The target is small ribosomal subunit protein eS6.

Target sequence: MFKVVIGDPKTGKSYQVELKEPSSRALLGKRIGDSFDGGLVGLPGYELQITGGTDKDGFPMRPDLPGPGHHRALLSGGPGYHPRKKGERRRKRVHGNVVAEDIRQINAKIVKYGEKPVEELLKPPEEKKQPQA

Starting minibinder sequence: DLEELFQNMYLTALGKYNDIKGESKKEIVEKLSDLLDDYAETMMLSPKTAKKFKKIILDFLKENYINQ

Modelled complex:
């Protein structure tokens, strides 16, 4: 079972859908950047694109790391990194960019809209617009 | 793409909130704060960007979900 969290770029609203077996198997092997038919999540006529996700252990998927499963990414002292010691690099467990059975949450965005509005198809649990950077 | 990272950071936090929303407000805020810090580190966001994104997302979740 996957939890799919869907962002609607047009309205700024977000939705969450549980995707159970066997429908969840359609997402296995897809990766960040791949699209899938919205019919899987109750949005017939829509197309969604995978933008990220989180595994069952809470590790985020990185779009730049190929393959399923965990990787030990080397974090260097780049602009966003704060080492505990001067010059320290550390290895951090992150998830690759491929959806596998160890994934808990899949983030997706709408890239093609169907005829019915999202609000009609998915009862709006999220009426508030997403924050914007 | 920085905007896409921001949206994924938010969706990740929103999904976590939905898993823990039955807990106390203090525990929810603490867990979401920790998750946002970990996400920013994992994605190698700059300290300035990480602080900005975390504040925007956490403030939004407090105002619209947690403190309801």
């Amino acid at each position: 079972m996957f939890k799919v969290v869907i962002g609607d770029p047009k309205t700024g609203k977000s939705y969450q859908v549980e995707l159970k077996e066997p429908s969840s198997r359609a997402l296995l092997g897809k990766r960040i950047g791949d699209s899938f038919d919205g019919g899987l999540v109750g949005l017939p006529g829509y197309e969604l694109q995978i933008t990220g996700g989180t595994d069952k252990d809470g590790f985020p998927m990185r779009p730049d790391l190929p393959g399923p499963g965990h990787h030990r990414a080397l974090l260097s002292g780049g602009p966003g990194y704060h080492p505990r010691k001067k010059g320290e690099r550390r290895r951090k467990r992150v998830h690759g960019n491929v959806v596998a059975e160890d994934i808990r949450q899949i983030n997706a965005k709408i890239v093609k809209y169907g005829e019915k509005p999202v609000e009609e198809l998915l009862k709006p649990p999220e009426e508030k617009k997403q924050p914007q950077a | 793409d920085l905007e896409e990272l921001f949206q994924n950071m938010y969706l990740t936090a929103l999904g976590k909130y939905n898993d823990i929303k039955g807990e106390s407000k203090k525990e929810i805020v603490e867990k979401l704060s920790d998750l946002l810090d970990d996400y920013a580190e994992t994605m190698m966001l700059s300290p300035k960007t990480a602080k900005k994104f975390k504040k925007i997302i956490l403030d939004f979740l407090k105002e619209n979900y947690i403190n309801q």

All structures and binding effects here are computed rather than measured, and may be mistaken.

## Design 1: p.Leu11Met + p.Pro47Lys

The template, meaning the best design so far, is initially the starting binder. Its Leu11, in helix 1, rests on target Val5 and Asn107, and its Pro47, in helix 3, on target His82. Swap in both replacements and the binder is predicted to bind much like the template, which stays. Met11 keeps the leucine's contacts, suggesting that a similarly sized hydrophobic side chain fits. Lys47 adds a backbone hydrogen bond to target Pro79.

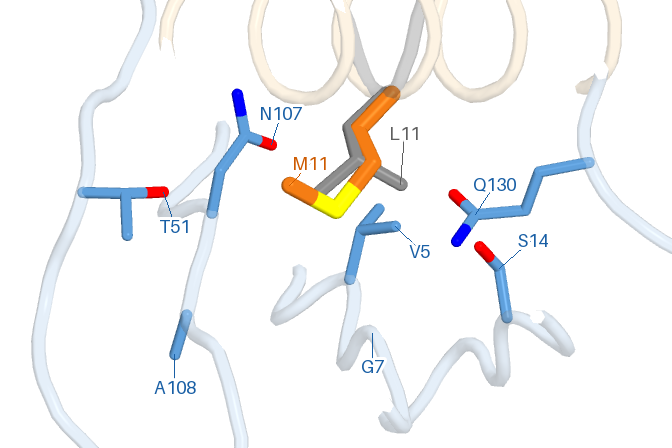
p.Leu11Met beside target Val5 and Asn107, with the old side chain gray, the new one orange and target residues blue. Here and below, any dashes link polar atoms that lie close in one sampled model; the text follows the consensus of the predictions, so the two can differ.

## Design 2: p.Thr42Ser

Binder Thr42, in helix 2, touches target Pro60, Arg62 and Val94. Assessed for binding, the serine variant is predicted to hold the target more strongly, and becomes the template. Ser42 sits against target Pro60 and Lys92, and binder Met43 now reaches Pro60 too. Removing the methyl group may let this end of the helix settle more comfortably.

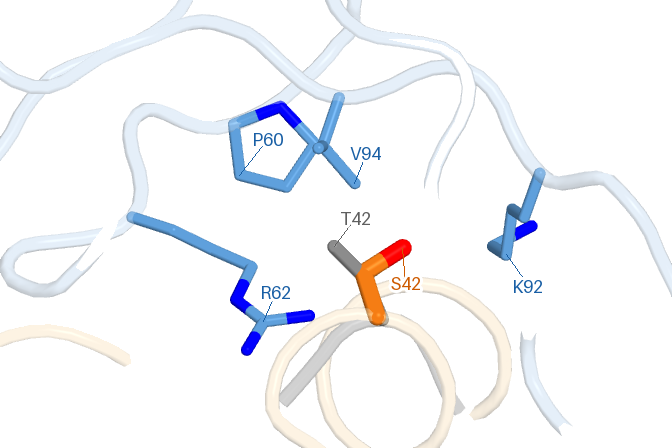
p.Thr42Ser among target Pro60, Arg62, Lys92 and Val94.

## Design 3: p.Leu11Val + p.Asn18Gln

In helix 1, Leu11 covers target Val5, Gly7 and Asn107, and Asn18 hydrogen-bonds to target Gln16. If these replacements are introduced, the predicted verdict is severe impairment. Val11 loses Gly7 and a backbone hydrogen bond to target Gln105, while Gln18 only grazes target Lys3 and Gln16. Valine may be too short, or glutamine too long to place its amide well.

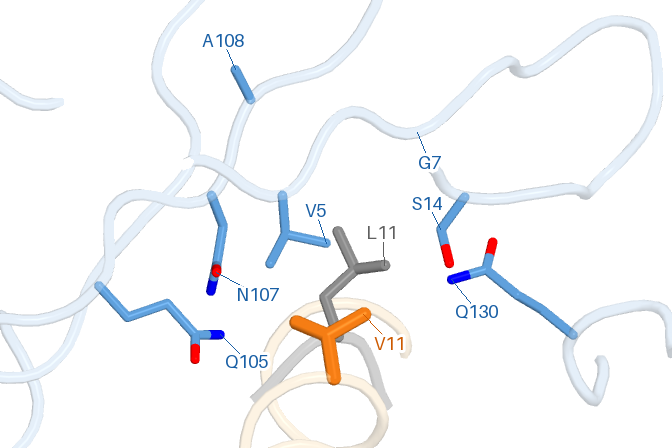
p.Leu11Val beside target Val5, Gly7, Gln105 and Asn107.

## Design 4: p.Lys21Glu + p.Tyr65Val

The binder's loop residue Lys21 has no lasting target contact, while Tyr65, in helix 3, leans on target Glu126 and Lys128. Next to the template, the variant is predicted to bind worse. Neither new residue engages the target steadily. Losing the aromatic ring's contacts could be responsible, though the charge reversal may also matter.

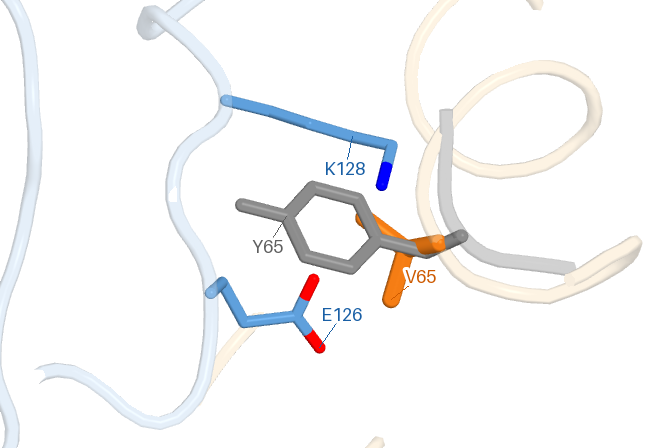
p.Tyr65Val with target Glu126 and Lys128.

## Design 5: p.Asp19Glu + p.Gln68Arg

Binder Asp19, in helix 1, forms salt bridges with target Lys3 and Arg104, whereas the terminal Gln68 has no steady partner. The variant's predicted affinity sinks far below the template's. Glu19 keeps both bridges and Arg68 stays free, so their contacts do not explain the drop. A longer acid might displace the helix, as binder Asn18 no longer lies against target Gln16.

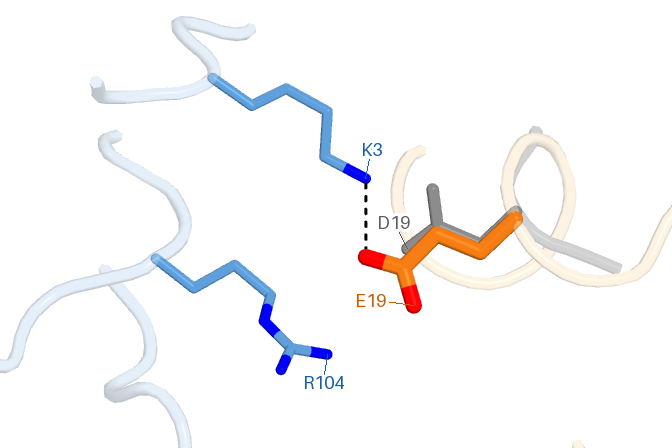
p.Asp19Glu with target Lys3 and Arg104.

## Design 6: p.Leu11Phe + p.Tyr65Phe

Binder Leu11 lies over target Val5, Gly7 and Asn107, and Tyr65 against target Glu126 and Lys128. Swap in both phenylalanines and the result is a much weaker predicted binder. Phe11 additionally reaches target Ser14 and Gln130, but binder Thr12 loses its hydrogen bond to Asn107, and Phe65 only brushes Glu126. The ring at position 11 may be bulky enough to disturb its neighbours.

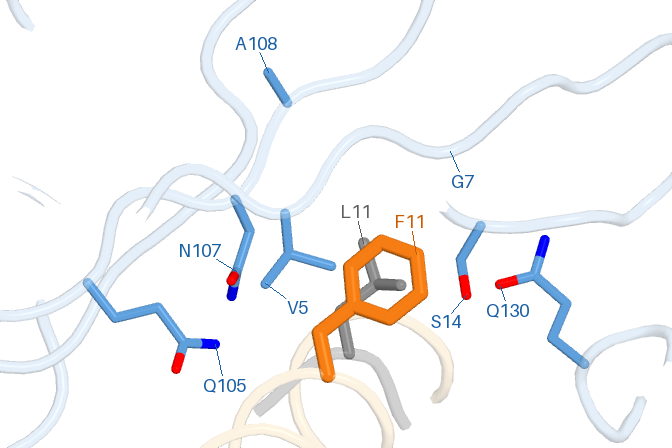
p.Leu11Phe among target Val5, Gly7, Ser14, Asn107 and Gln130.

## Design 7: p.Leu11Ser

This replacement acts alone on binder Leu11, which meets the target's strands at Val5, Gly7 and Asn107. The variant is computed to bind far less strongly than the template. Ser11 still touches Val5 and Asn107 but misses Gly7. A small polar side chain probably cannot bury this patch as leucine does.

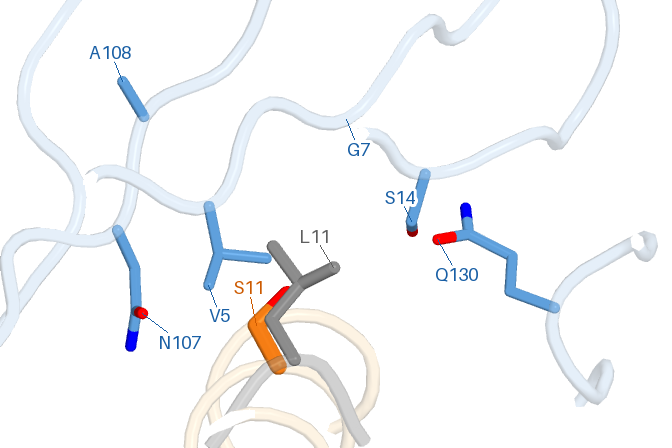
p.Leu11Ser beside target Val5, Gly7 and Asn107.

## Design 8: p.Asn8Asp + p.Tyr10Trp

In helix 1, Asn8 hydrogen-bonds to target Thr51 and Asn107, and Tyr10 rests on target Gln130 and Pro131. If the pair is introduced, the predicted verdict is improvement, and both enter the template. Binder Asp8 keeps those bonds, nestles against Thr51 and adds a bond to the backbone of target Gly52. Trp10 gains hydrogen bonds to target Ser14 and Gln130. A carboxylate is a good acceptor and an indole offers a broad surface, so either could contribute.

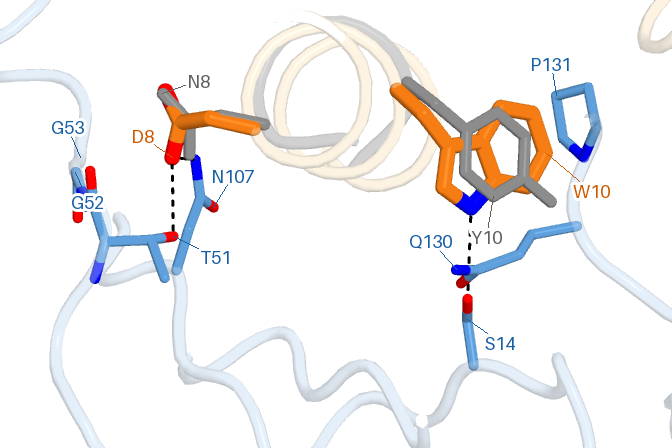
p.Asn8Asp + p.Tyr10Trp with target Ser14, Thr51, Gly52, Asn107 and Gln130.

## Design 9: p.Gly15Glu

Binder Gly15, in helix 1, hydrogen-bonds through its backbone to target Lys3. Next to the template, the glutamate variant is predicted to bind far worse. No reliable bound arrangement emerges, so its contacts are unknown. The helix probably passes too close to the target here to admit a long side chain.

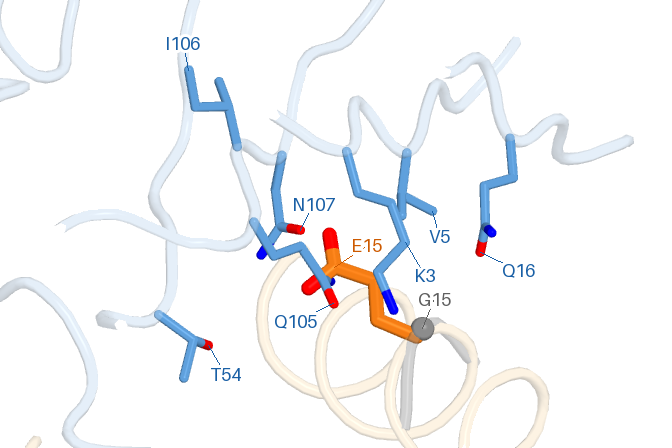
p.Gly15Glu laid onto the template's pose, near target Lys3, Val5 and Gln105.

## Design 10: p.Asp8Glu + p.Phe60Ile

Binder Asp8 bonds to target Thr51, Gly52 and Asn107, while Phe60, in helix 3, lies along target Lys129 to Pro131. The variant's computed affinity falls far below the template's, and its position on the target is uncertain. Glutamate may overshoot the hydrogen-bonding site, or the missing ring may loosen helix 3.

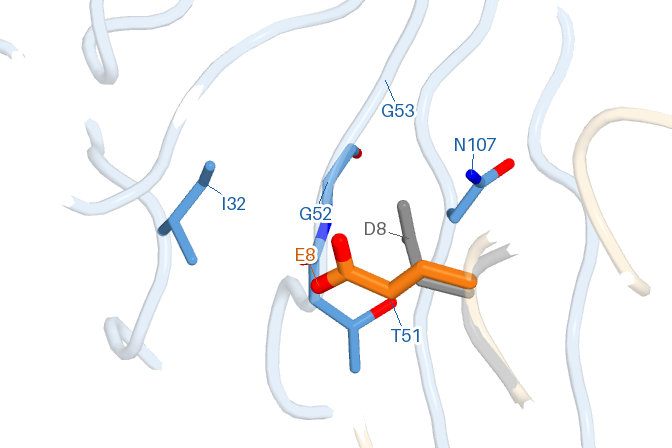
p.Asp8Glu laid onto the template's pose, near target Thr51, Gly52 and Asn107.

## Design 11: p.Met44Leu

Binder Met44, in the loop after helix 2, touches target Leu75. Swap in leucine and the binder ends up weaker in the prediction. Leu44 loses that contact and only skims target Arg62 and Pro79. Methionine's longer, flexible chain likely reaches a hydrophobic partner that branched leucine cannot.

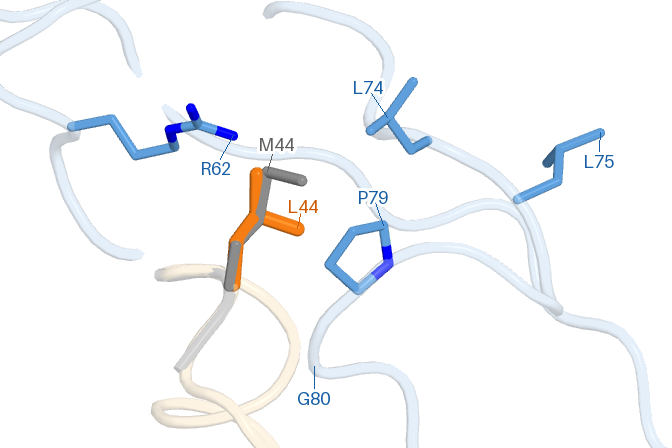
p.Met44Leu with target Arg62, Leu75 and Pro79.

## Design 12: p.Asp19Tyr + p.Asn64Glu

Binder Asp19 pairs with target Lys3 and Arg104, and Asn64, in helix 3, contacts target Lys128. The variant is predicted to bind far less strongly than the template, and cannot be placed with confidence. Tyrosine lacks the charge for salt bridges, a plausible cause, although Glu64 may share the blame.

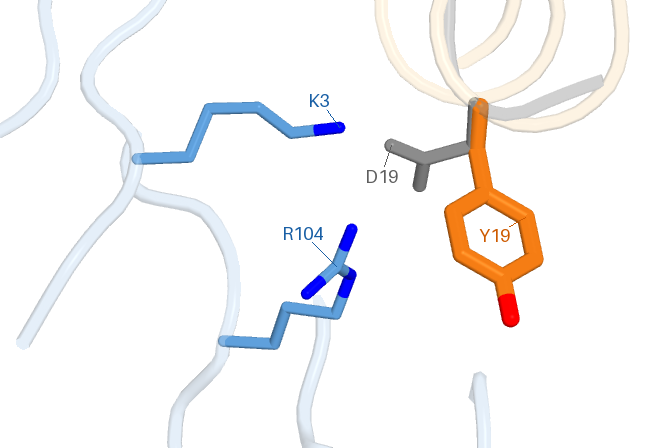
p.Asp19Tyr laid onto the template's pose, with target Lys3 and Arg104.

## Design 13: p.Gly15Arg + p.Asn64Glu

Binder Gly15 and Asn64 make backbone hydrogen bonds to target Lys3 and Lys128, respectively. If both are replaced, the computed verdict is severe impairment, with no dependable bound structure. Glu64 is again a possible factor, but poor results with either charge at position 15 point to crowding.

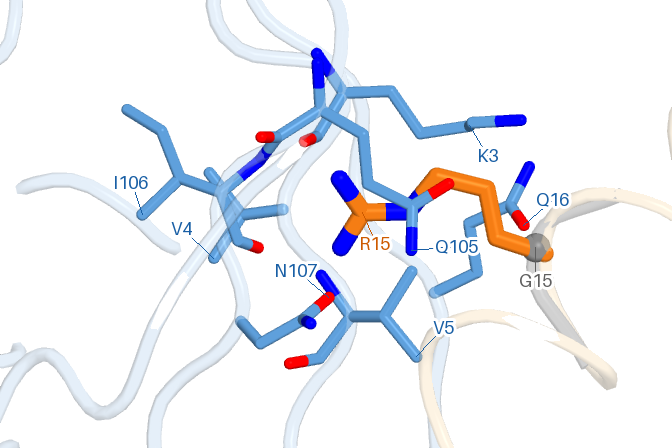
p.Gly15Arg laid onto the template's pose, near target Lys3, Val5 and Gln105.

## Design 14: p.Asp19Val + p.Phe53Asp

Binder Asp19 bridges target Lys3 and Arg104, while Phe53, in helix 3, scarcely meets target Ala133. Next to the template, this variant is modelled to bind far worse, and its placement is unresolved. Valine cannot pair with the basic residues, and exchanging an aromatic ring for a charge may also unsettle the binder's fold.

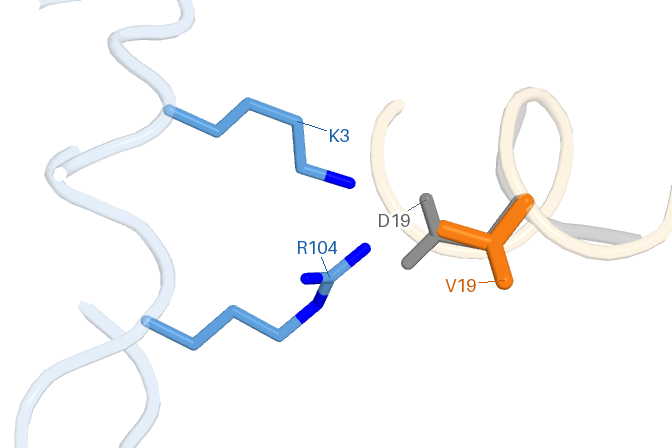
p.Asp19Val laid onto the template's pose, with target Lys3 and Arg104.

## Design 15: p.Glu4Ile + p.Asp8Ser

In helix 1, Glu4 forms a salt bridge with target Lys109, and Asp8 bonds to target Thr51, Gly52 and Asn107. The variant's expected affinity drops far below the template's. No trustworthy pose is available to show why. Serine may be unable to span the aspartate's partners, and both negative charges are gone.

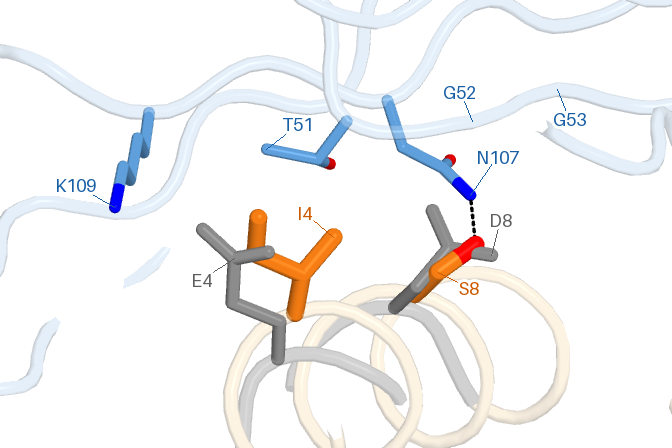
p.Glu4Ile + p.Asp8Ser with target Thr51, Gly52, Asn107 and Lys109.

## Design 16: p.Gln68Glu

Gln68, at the binder's C-terminus, has no settled target contact. Swap in glutamate and predicted binding ends up weaker. Glu68 gains a salt bridge to target Lys128, and binder Glu41 gains one to target Lys92, while binder Asp8 sits less snugly on target Thr51. These contacts offer no clear explanation for the decline.

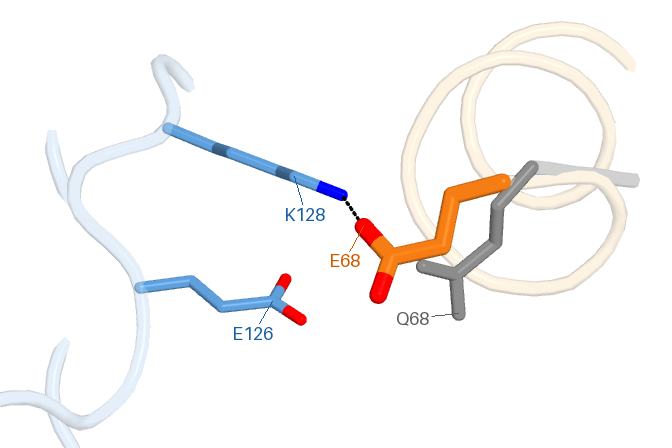
p.Gln68Glu with target Glu126 and Lys128.

## Design 17: p.Glu4Ala

Binder Glu4, the partner of target Lys109, is here replaced alone. The variant is predicted to bind about as strongly as the template, which keeps Glu4. Ala4 makes no steady target contact. The lost salt bridge seems to contribute little, as is common for ion pairs exposed to water.

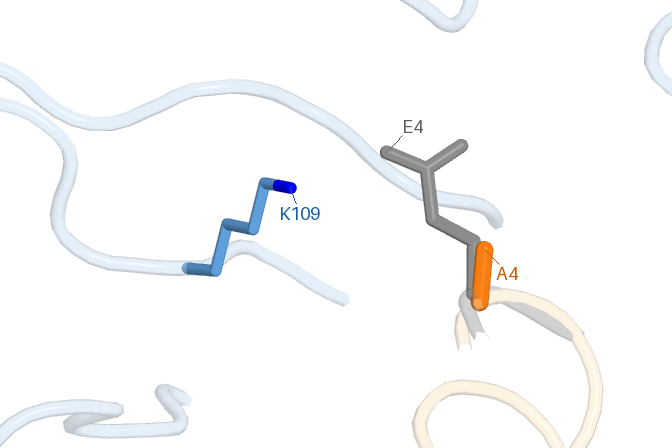
p.Glu4Ala with target Lys109.

## Design 18: p.Asn18Glu + p.Met43Lys

Binder Asn18 hydrogen-bonds to target Gln16, and Met43, in helix 2, lies against target Pro60 and Arg62. If these charges are introduced, the predicted verdict is a large loss of binding, with no credible pose. Lys43 may be repelled by Arg62, though its effect cannot be separated from that of Glu18.

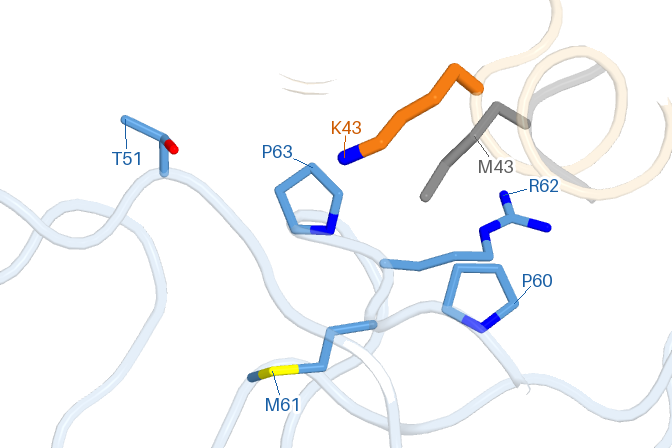
p.Met43Lys near target Pro60, Met61 and Arg62.

## Design 19: p.Gln7Phe + p.Leu14Gln

In helix 1, Gln7 hydrogen-bonds to target Gln130, and Leu14 lightly brushes target Val5 and Ser14. Next to the template, the variant is predicted to bind better, and both replacements are kept. Phe7 lies on target Gly7, Pro9 and Lys109, while Gln14 just grazes Ser14. Binder Trp10 gains target Gly7, Gly12 and Lys13, and binder Phe6 leaves the target's C-terminal tail. Broader aromatic coverage of the strands is a likely reason, although neither replacement is tested alone.

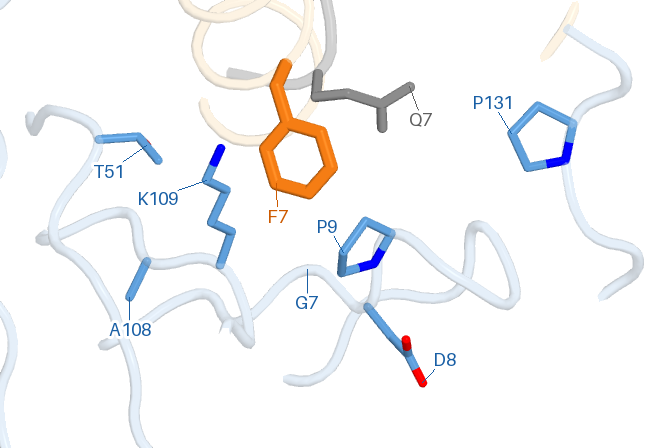
p.Gln7Phe beside target Gly7, Pro9 and Lys109.

## The resulting binder

Design 19 is the best overall, with predicted binding far better than that of the starting binder. It carries p.Gln7Phe + p.Asn8Asp + p.Tyr10Trp + p.Leu14Gln + p.Thr42Ser.

Final sequence: DLEELFFDMWLTAQGKYNDIKGESKKEIVEKLSDLLDDYAESMMLSPKTAKKFKKIILDFLKENYINQ

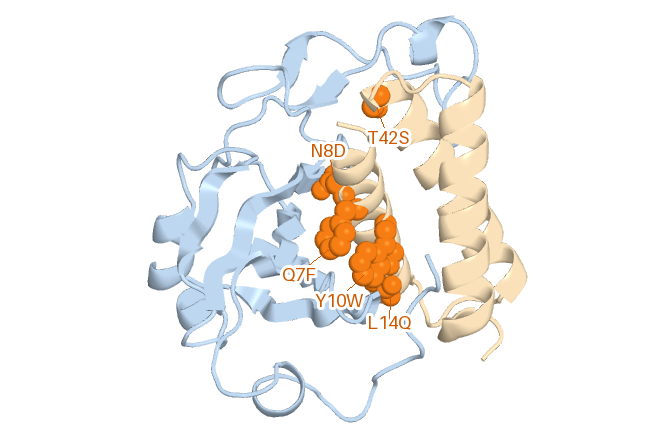
The final complex, with the target pale blue, the binder pale orange and side chains that differ from the start as orange spheres.

## What the target wants from a binder

The predictions favor a helix 1 that fits closely against the target's strands. Binder position 11 suits a medium-sized hydrophobic residue, leucine or methionine, over target Val5 and Asn107, and position 15 is best left as glycine. Single replacements support the importance of both sites.

Evidence from paired replacements favors aromatic rings at binder positions 7 and 10, aspartate at 8 for target Thr51, Gly52 and Asn107, and aspartate at 19 for target Lys3 and Arg104. Binder Thr12 and Asn18 supply further hydrogen bonds, to target Asn107 and Gln16 respectively.

Around helix 2, the predictions favor a small serine at 42 and retaining methionine at 43 and 44, near target Pro60 and Arg62. Binder Tyr39 also covers Pro60, while Asp38 and Glu41 meet target Lys92. Helix 3 has no steady contacts in the final model.

The predictions argue against long side chains at binder position 15, a small polar one at 11 and leucine at 44. Less certainly, they disfavor valine or phenylalanine at 11, lengthening or removing the acids at 8 and 19, and a positive charge at 43. Salt bridges near the binder's ends are a poor guide to predicted affinity: the one at position 4 is dispensable, and adding one at 68 accompanies a decline.